# Editing a minibinder against 6-carboxy-5,6,7,8-tetrahydropterin synthase

The target is 6-carboxy-5,6,7,8-tetrahydropterin synthase.

Target sequence: MYELTVRSRFSAAHSLCGYPGDCARLHGHTWTVQIKVEGEKLDSLGMLVDFKELKKQLSLIIDQLDHRLLNELPGFREQGINPTAENLAYYIYQTLKQPVTDLQQGIRLKEISVWESPDAYATYWEER

Starting binder: GSLLERRVTRNLEKFFIDFLVFATEEKPEVLDYIDELHKKQGGDAAKTMRKLLRSKGMRGVMHEFAKWMKKNRPDQYDKFMETARLAGWQ

Structure prediction before any mutation:
């Protein structure tokens, strides 16, 4: 088995709502997102998948999150979901799962980790 | 809107987010100020801050915050003003 890891960062704000119309104070963070993909077969160039393609897929998601109030994004607002590190990891996982699979036969998205601060993170993954 | 108007609006939103990141990481007393504005406006701090940004610009928002800081956090005021000056927010 081989595993590839890429990271990207973005700045975004969020608030946490305890009940309708009453939300905690606004906070802003520099967020880090780490993705891991895994697979067994290398291509003829010895790559599991091109890092440039992984970085491209990650950047498409990051560009949608960067410099936003995350609470206002459709994935969070419409579902009444607080944009915590856990919920961000879940959101990014569901968004990247199919695009990653489409990049190369035999690879899969292993996990998403999200840092809200430099020393704490949440990880979301799905079992094979 | 025009390309220029969309770029200006996007730049103001970027500045708003960068301000919140700075406040959360470096100057949590700014969050107290935002919370006070929120209480006066009745429930939406983000809306209040965006309205202030649109009406007063970033310099105006920083001026209002500096006034609040001088009144409410006088022991931190001089250090905050020096940090803000070095960051180009004055």
């Amino acid at each position: 088995m081989y595993e590839l890891t890429v990271r990207s960062r973005f700045s975004a704000a969020h608030s946490l709502c305890g009940y309708p119309g009453d939300c905690a104070r606004l906070h802003g963070h520099t967020w880090t997102v780490q993705i891991k993909v895994e697979g067994e077969k290398l291509d003829s160039l010895g790559m599991l998948v091109d890092f440039k393609e992984l970085k491209k897929q990650l950047s498409l998601i990051i560009d949608q999150l960067d410099h936003r109030l995350l609470n206002e994004l459709p994935g969070f607002r419409e579902q009444g979901i607080n944009p915590t590190a856990e919920n961000l990891a879940y959101y990014i996982y569901q968004t990247l799962k199919q695009p990653v699979t489409d990049l190369q036969q035999g690879i899969r998205l292993k996990e998403i980790s999200v840092w809200e601060s430099p020393d704490a993170y949440a990880t979301y993954w799905e079992e094979r | 809107g025009s390309l220029l108007e969309r770029r200006v609006t996007r730049n103001l939103e970027k500045f708003f987010i960068d301000f919140l990141v700075f406040a959360t990481e470096e100057k949590p007393e700014v969050l107290d100020y935002i919370d006070e504005l929120h209480k006066k406006q009745g429930g939406d701090a983000a809306k209040t801050m965006r309205k202030l940004l649109r009406s007063k610009g970033m310099r105006g928002v920083m001026h209002e915050f500096a006034k609040w800081m001088k009144k409410n956090r006088p022991d931190q005021y001089d250090k905050f003003m020096e940090t803000a000056r070095l960051a180009g927010w004055q």

All structures and binding outcomes here are computed predictions, untested by experiment.

## 1. Candidate L20D

Here is the call for L20D: predicted binding is sharply down. L20, on binder helix 1, rests against target L26, and with aspartate there the binder has no reliable placement. A charged group is probably costly to bury beside that leucine. The starting design remains the incumbent.

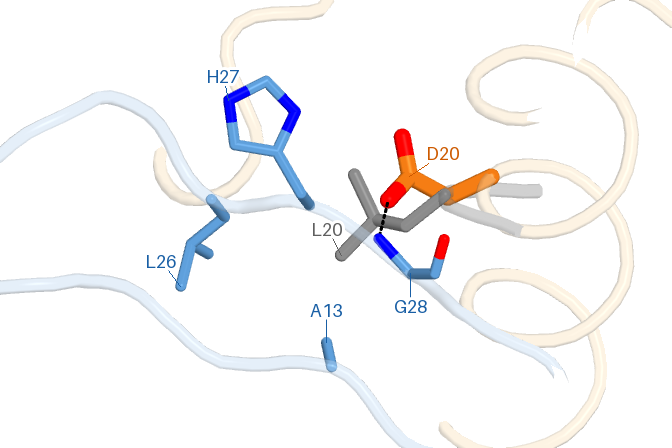
L20D with target A13, L26, H27 and G28, showing the old side chain in gray, the new one in orange and target residues in blue. Here and below, any dashes link polar atoms that lie close in one sampled model; the description keeps to bonds found in a majority of the models.

## 2. Candidate K14L

Swapping in K14L is expected to leave binding about as good as before. Lysine and leucine both lie against target H67 from helix 1, which suggests that this contact does not need a positive charge. The edit is not kept.

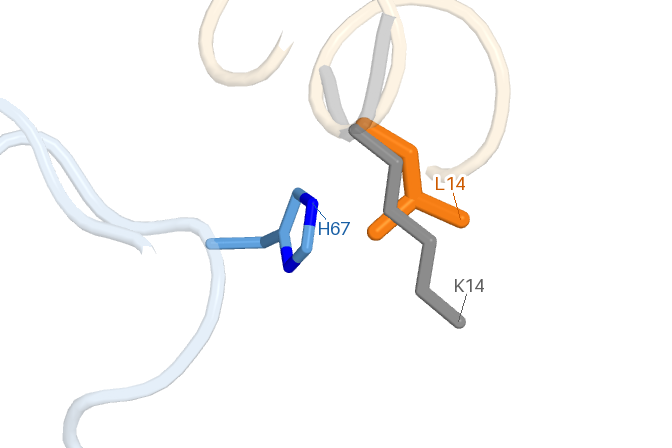
K14L beside target H67.

## 3. Candidate E13F

Versus the incumbent, E13F is predicted to bind better. On helix 1, a glutamate near the like-charged target E72 becomes a phenylalanine lying against target R68. Binder D35 gains a salt bridge to target R25, and binder H38 a hydrogen bond to the backbone of target A24. Binder I17 trades target R68 for A13, while binder L20 eases off target L26.

Relief of repulsion, new packing or these wider shifts could account for the gain in this background. E13F becomes the incumbent.

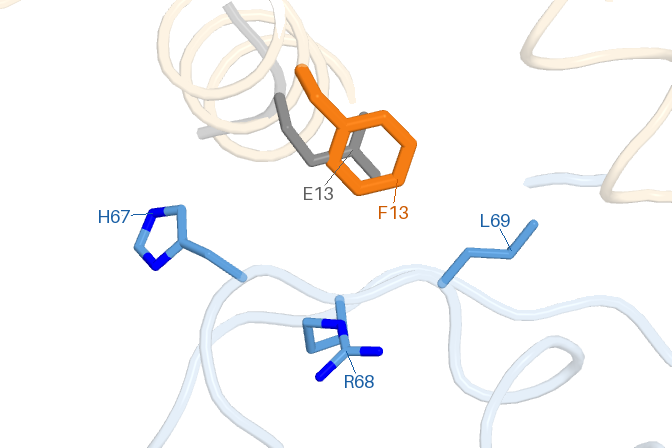
E13F with target H67, R68 and L69.

## 4. Candidate L20N

L20N gets a predicted call of far worse. Binder L20 only grazes target A13 and G28 in the incumbent, yet asparagine leaves no dependable bound arrangement. Since a neutral replacement fares like aspartate, the likely problem goes beyond charge to the loss of a hydrophobic, helix-friendly residue. L20 stays.

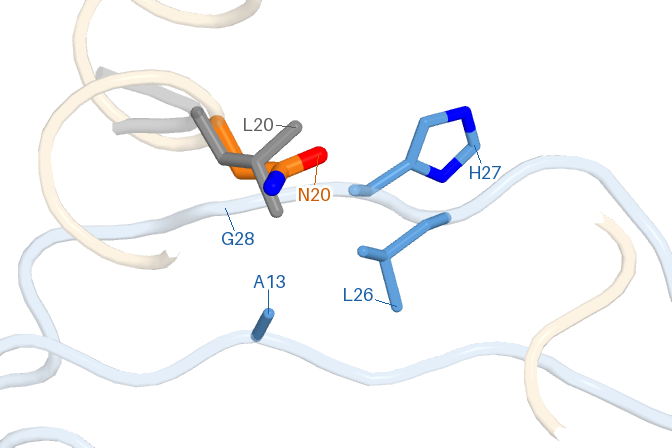
L20N with target A13, L26, H27 and G28.

## 5. Candidate V21Y

Here V21Y greatly lowers modelled binding. Binder V21, on helix 1, fits against the target strand at G28 and H29, whereas the tyrosine variant cannot be placed with confidence. Glycine allows a close approach to the backbone, probably leaving too little room for a ring. V21 stays.

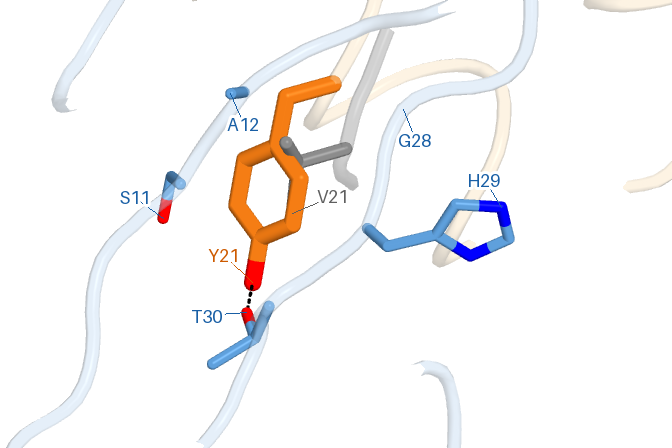
V21Y with target S11, A12, G28, H29 and T30.

## 6. Candidate D18V

The call for D18V is that computed binding is steeply down. D18, on binder helix 1, both touches and hydrogen-bonds to target H67. With valine, no convincing complex emerges. Its side chain cannot hydrogen-bond, so losing that polar pairing is a plausible cause. The incumbent stands.

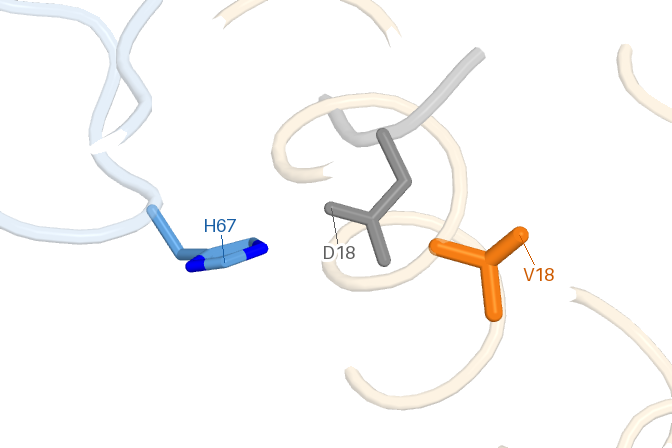
D18V beside target H67, with the variant overlaid on the earlier design's pose.

## 7. Candidate L20P/I34V

Swapping in L20P/I34V is predicted to leave a much weaker binder. Beforehand, binder L20 brushes target A13 and G28, and binder I34, on helix 2, meets target L26. Afterwards, the binding geometry is unresolved. Proline may disrupt helix 1, though this candidate alone cannot separate the edits. Neither is kept.

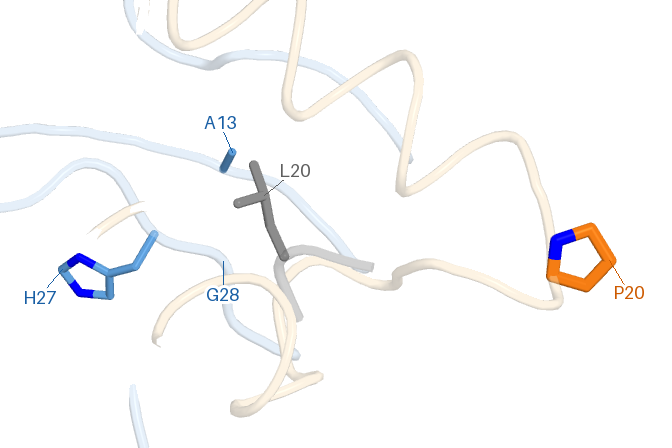
L20P with target A13, H27 and G28, with the variant overlaid on the earlier design's pose.

## 8. Candidate A45L

Versus the incumbent, A45L binds far better in the prediction. On binder helix 3, alanine touches target L69 and N71, while leucine engages L69 alone. The larger side chain plausibly covers that hydrophobic loop residue more fully.

Elsewhere, binder L20 regains target L26, binder I17 returns from target A13 to R68, and binder R73 gains a hydrogen bond to target S11. Binder F13 loses its packing against target R68, and binder P28 its backbone hydrogen bond to target R25. The incumbent is now E13F/A45L.

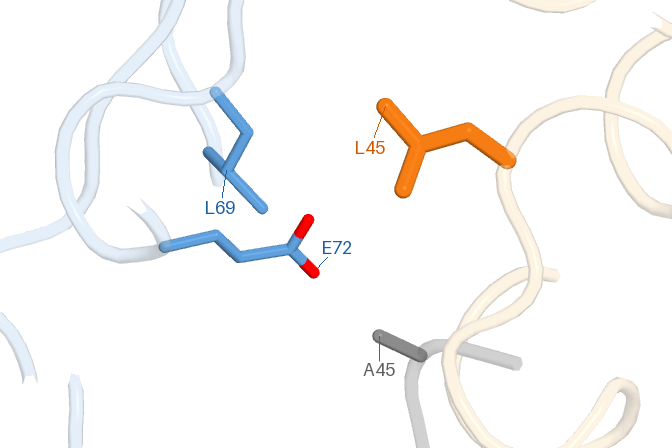
A45L with target L69 and E72, with the old binder overlaid on the new pose.

## 9. Candidate D18H/D32Q

For D18H/D32Q, the computed call is far worse. Binder H18 still touches and hydrogen-bonds to target H67. On helix 2, binder Q32 stays against target R25 but replaces a salt bridge with a hydrogen bond. Binder I17 also loses target R68. Removing two negative charges may weaken attraction to this arginine-bearing surface, but neither edit can be singled out. Both are dropped.

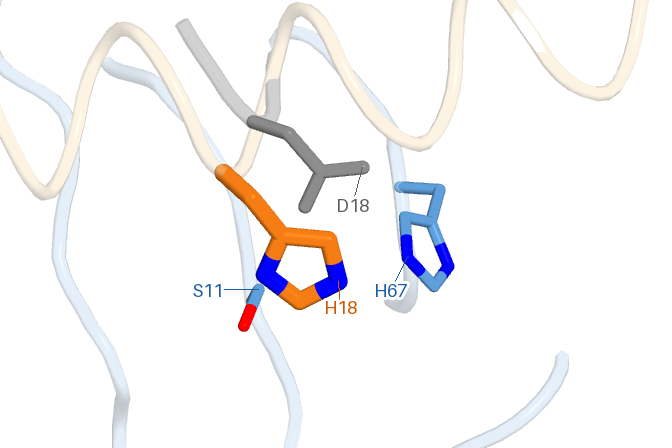
D18H with target S11 and H67.

## 10. Candidate I34V

Here I34V keeps predicted binding about steady. Neither residue makes lasting target contact from this helix 2 position. That tolerance points to proline as the trouble in candidate 7, although the background has since changed. I34 stays.

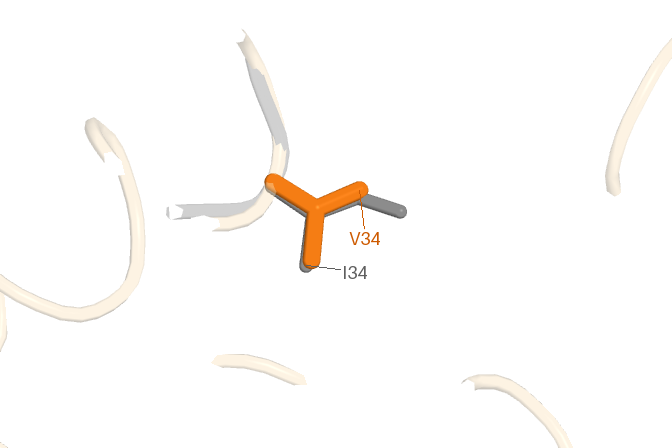
I34V, with no target residue close enough to draw.

## 11. Candidate A23L

Here is the call for A23L: modelled binding is essentially flat. This helix 1 position has no persistent target partner before or after. Binder L31 picks up a contact with target H27, without evident benefit. The incumbent is unchanged.

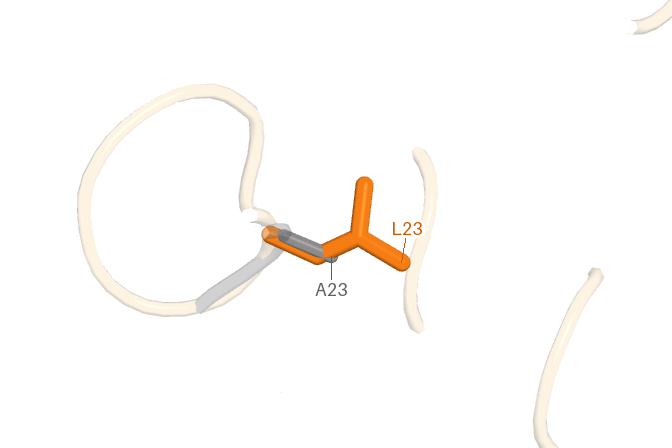
A23L, with no target residue within drawing range.

## 12. Candidate L20D

Swapping in L20D, now on E13F/A45L, is expected to leave a far weaker binder. Binder L20 sits against target L26, and aspartate again yields no trustworthy complex. The leucine on helix 3 apparently cannot compensate for a polar residue here. L20 is retained.

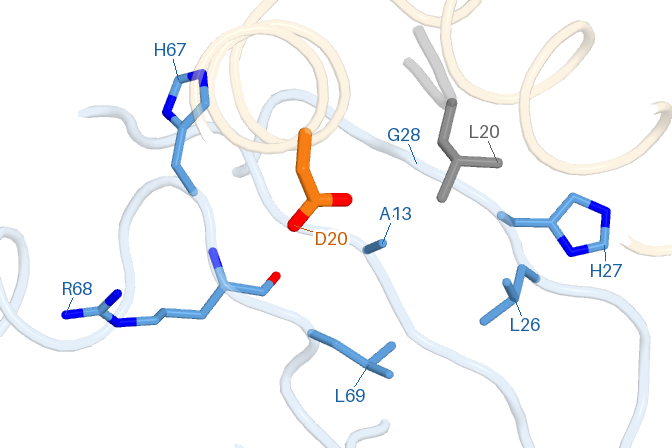
L20D with target A13, L26, H27, G28, H67, R68 and L69, with the variant overlaid on the earlier design's pose.

## 13. Candidate L31P

Versus the incumbent, L31P is predicted to bind far worse. On binder helix 2, leucine skims target R25, L26 and H27, while proline skims only R25. Binder R73 loses its hydrogen bond to target S11. Meanwhile, binder P28 meets target H27, and target R25 gains a backbone hydrogen bond with binder V30 and a salt bridge with binder D35.

These contacts do not readily explain so large a drop. Proline may distort helix 2, and the edit is discarded.

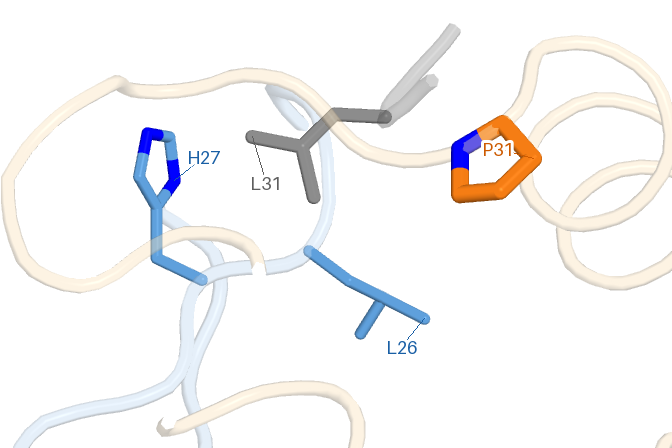
L31P with target L26 and H27.

## 14. Candidate I17Y

I17Y draws a modelled call of far worse. From binder helix 1, isoleucine nestles against target A12, H67 and R68. Tyrosine keeps the latter two, trades A12 for A13, and reaches target L69, hydrogen-bonding to its backbone. Binder R73 also gains a hydrogen bond to target T30.

However, binder L45 loses target L69, and binder H38 loses target L26. The bulky ring seems to make its contacts at the expense of more useful packing by other helices. I17 stays.

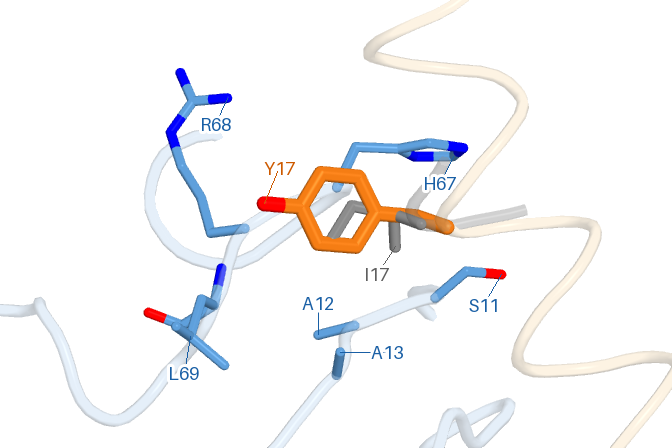
I17Y with target S11, A12, A13, H67, R68 and L69.

## 15. Candidate K14T

Here K14T holds computed binding roughly level. Threonine touches target H67, as lysine and leucine do, so binder position 14 appears tolerant of varied chemistry. The incumbent keeps lysine.

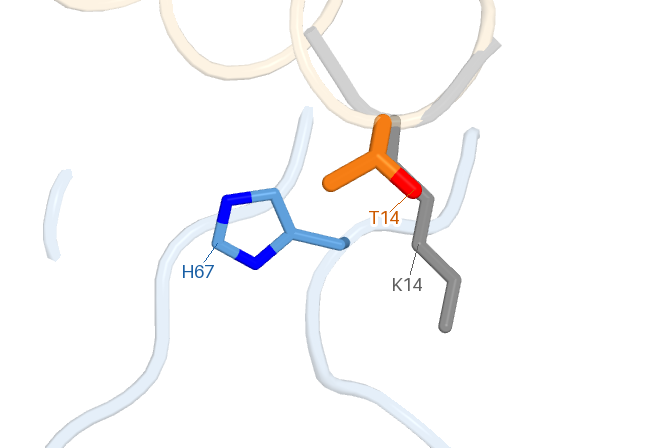
K14T beside target H67.

## 16. Candidate E64Q

The call for E64Q is that predicted binding is about flat. Neither side chain holds a target contact from binder helix 4, which probably explains why removing the charge matters little. The edit is not carried forward.

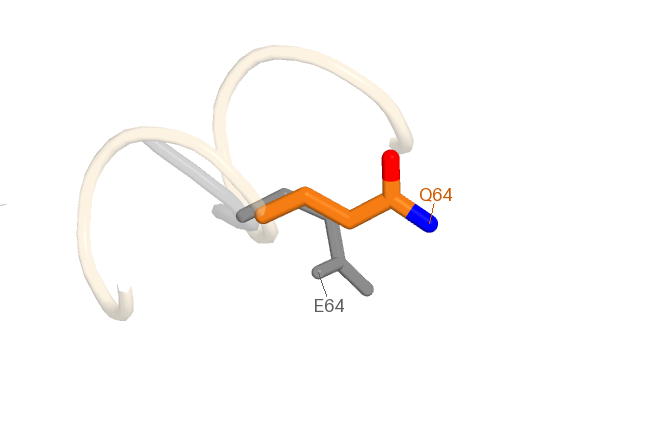
E64Q, with no target residue near enough to show.

## 17. Candidate F13E/D35T

Swapping in F13E/D35T is predicted to give a stronger binder. Binder F13 by now only grazes target H67, R68 and L69, and the restored glutamate has no stable contact. On helix 2, T35 keeps the aspartate's contact with target R25 and adds a hydrogen bond to the backbone of target L26. Binder I17 gains target L69, and binder L20 gains target A13.

The new hydrogen bond may help, and phenylalanine may be dispensable once L45 is present, but the gain belongs to the pair. Both edits are kept.

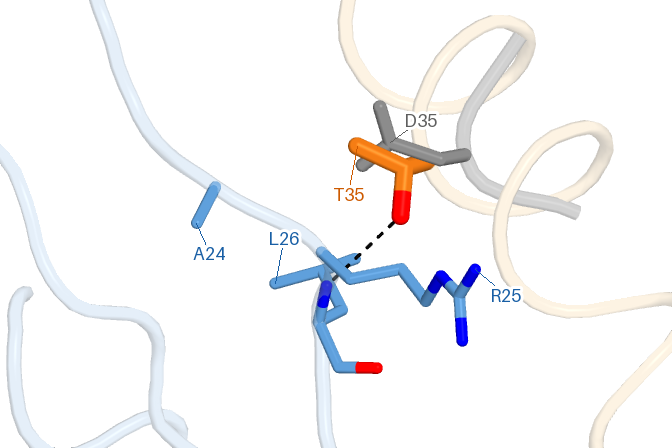
D35T with target A24, R25 and L26.

## The resulting design and what the target favors

Candidate 17 is the best overall, with a confidently modelled interface and predicted binding far better than the start. Because position 13 returns to glutamate, its net difference is D35T/A45L.

Final binder: GSLLERRVTRNLEKFFIDFLVFATEEKPEVLDYITELHKKQGGDLAKTMRKLLRSKGMRGVMHEFAKWMKKNRPDQYDKFMETARLAGWQ

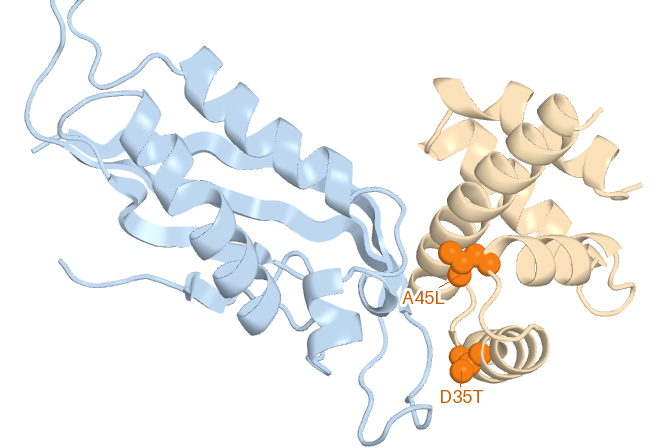
The whole final complex, with the target pale blue, the binder pale orange and side chains that differ from the start as orange spheres.

The predictions favor a closely fitted aliphatic face on binder helix 1. I17 lies against target A12 and the H67 to L69 loop, L20 against target A13 and L26, and the compact V21 against target G28 and H29. Alongside them, aspartate is the preferred residue among those tried at binder position 18, where it hydrogen-bonds to target H67.

On helix 3, leucine at position 45 against target L69 gives the clearest predicted gain from a single edit. On helix 2, the favored design pairs an acidic D32 with target R25 and a polar T35 with the backbone of target L26, though neither position is tested alone. Binder positions 14, 23, 34 and 64 tolerate the single edits tried, and the value of phenylalanine at 13 may depend on its surroundings.

The predictions argue against short polar residues at binder position 20, tyrosine at 17 or 21, proline in the interface helices, and removing the acids at 18 and 32 together.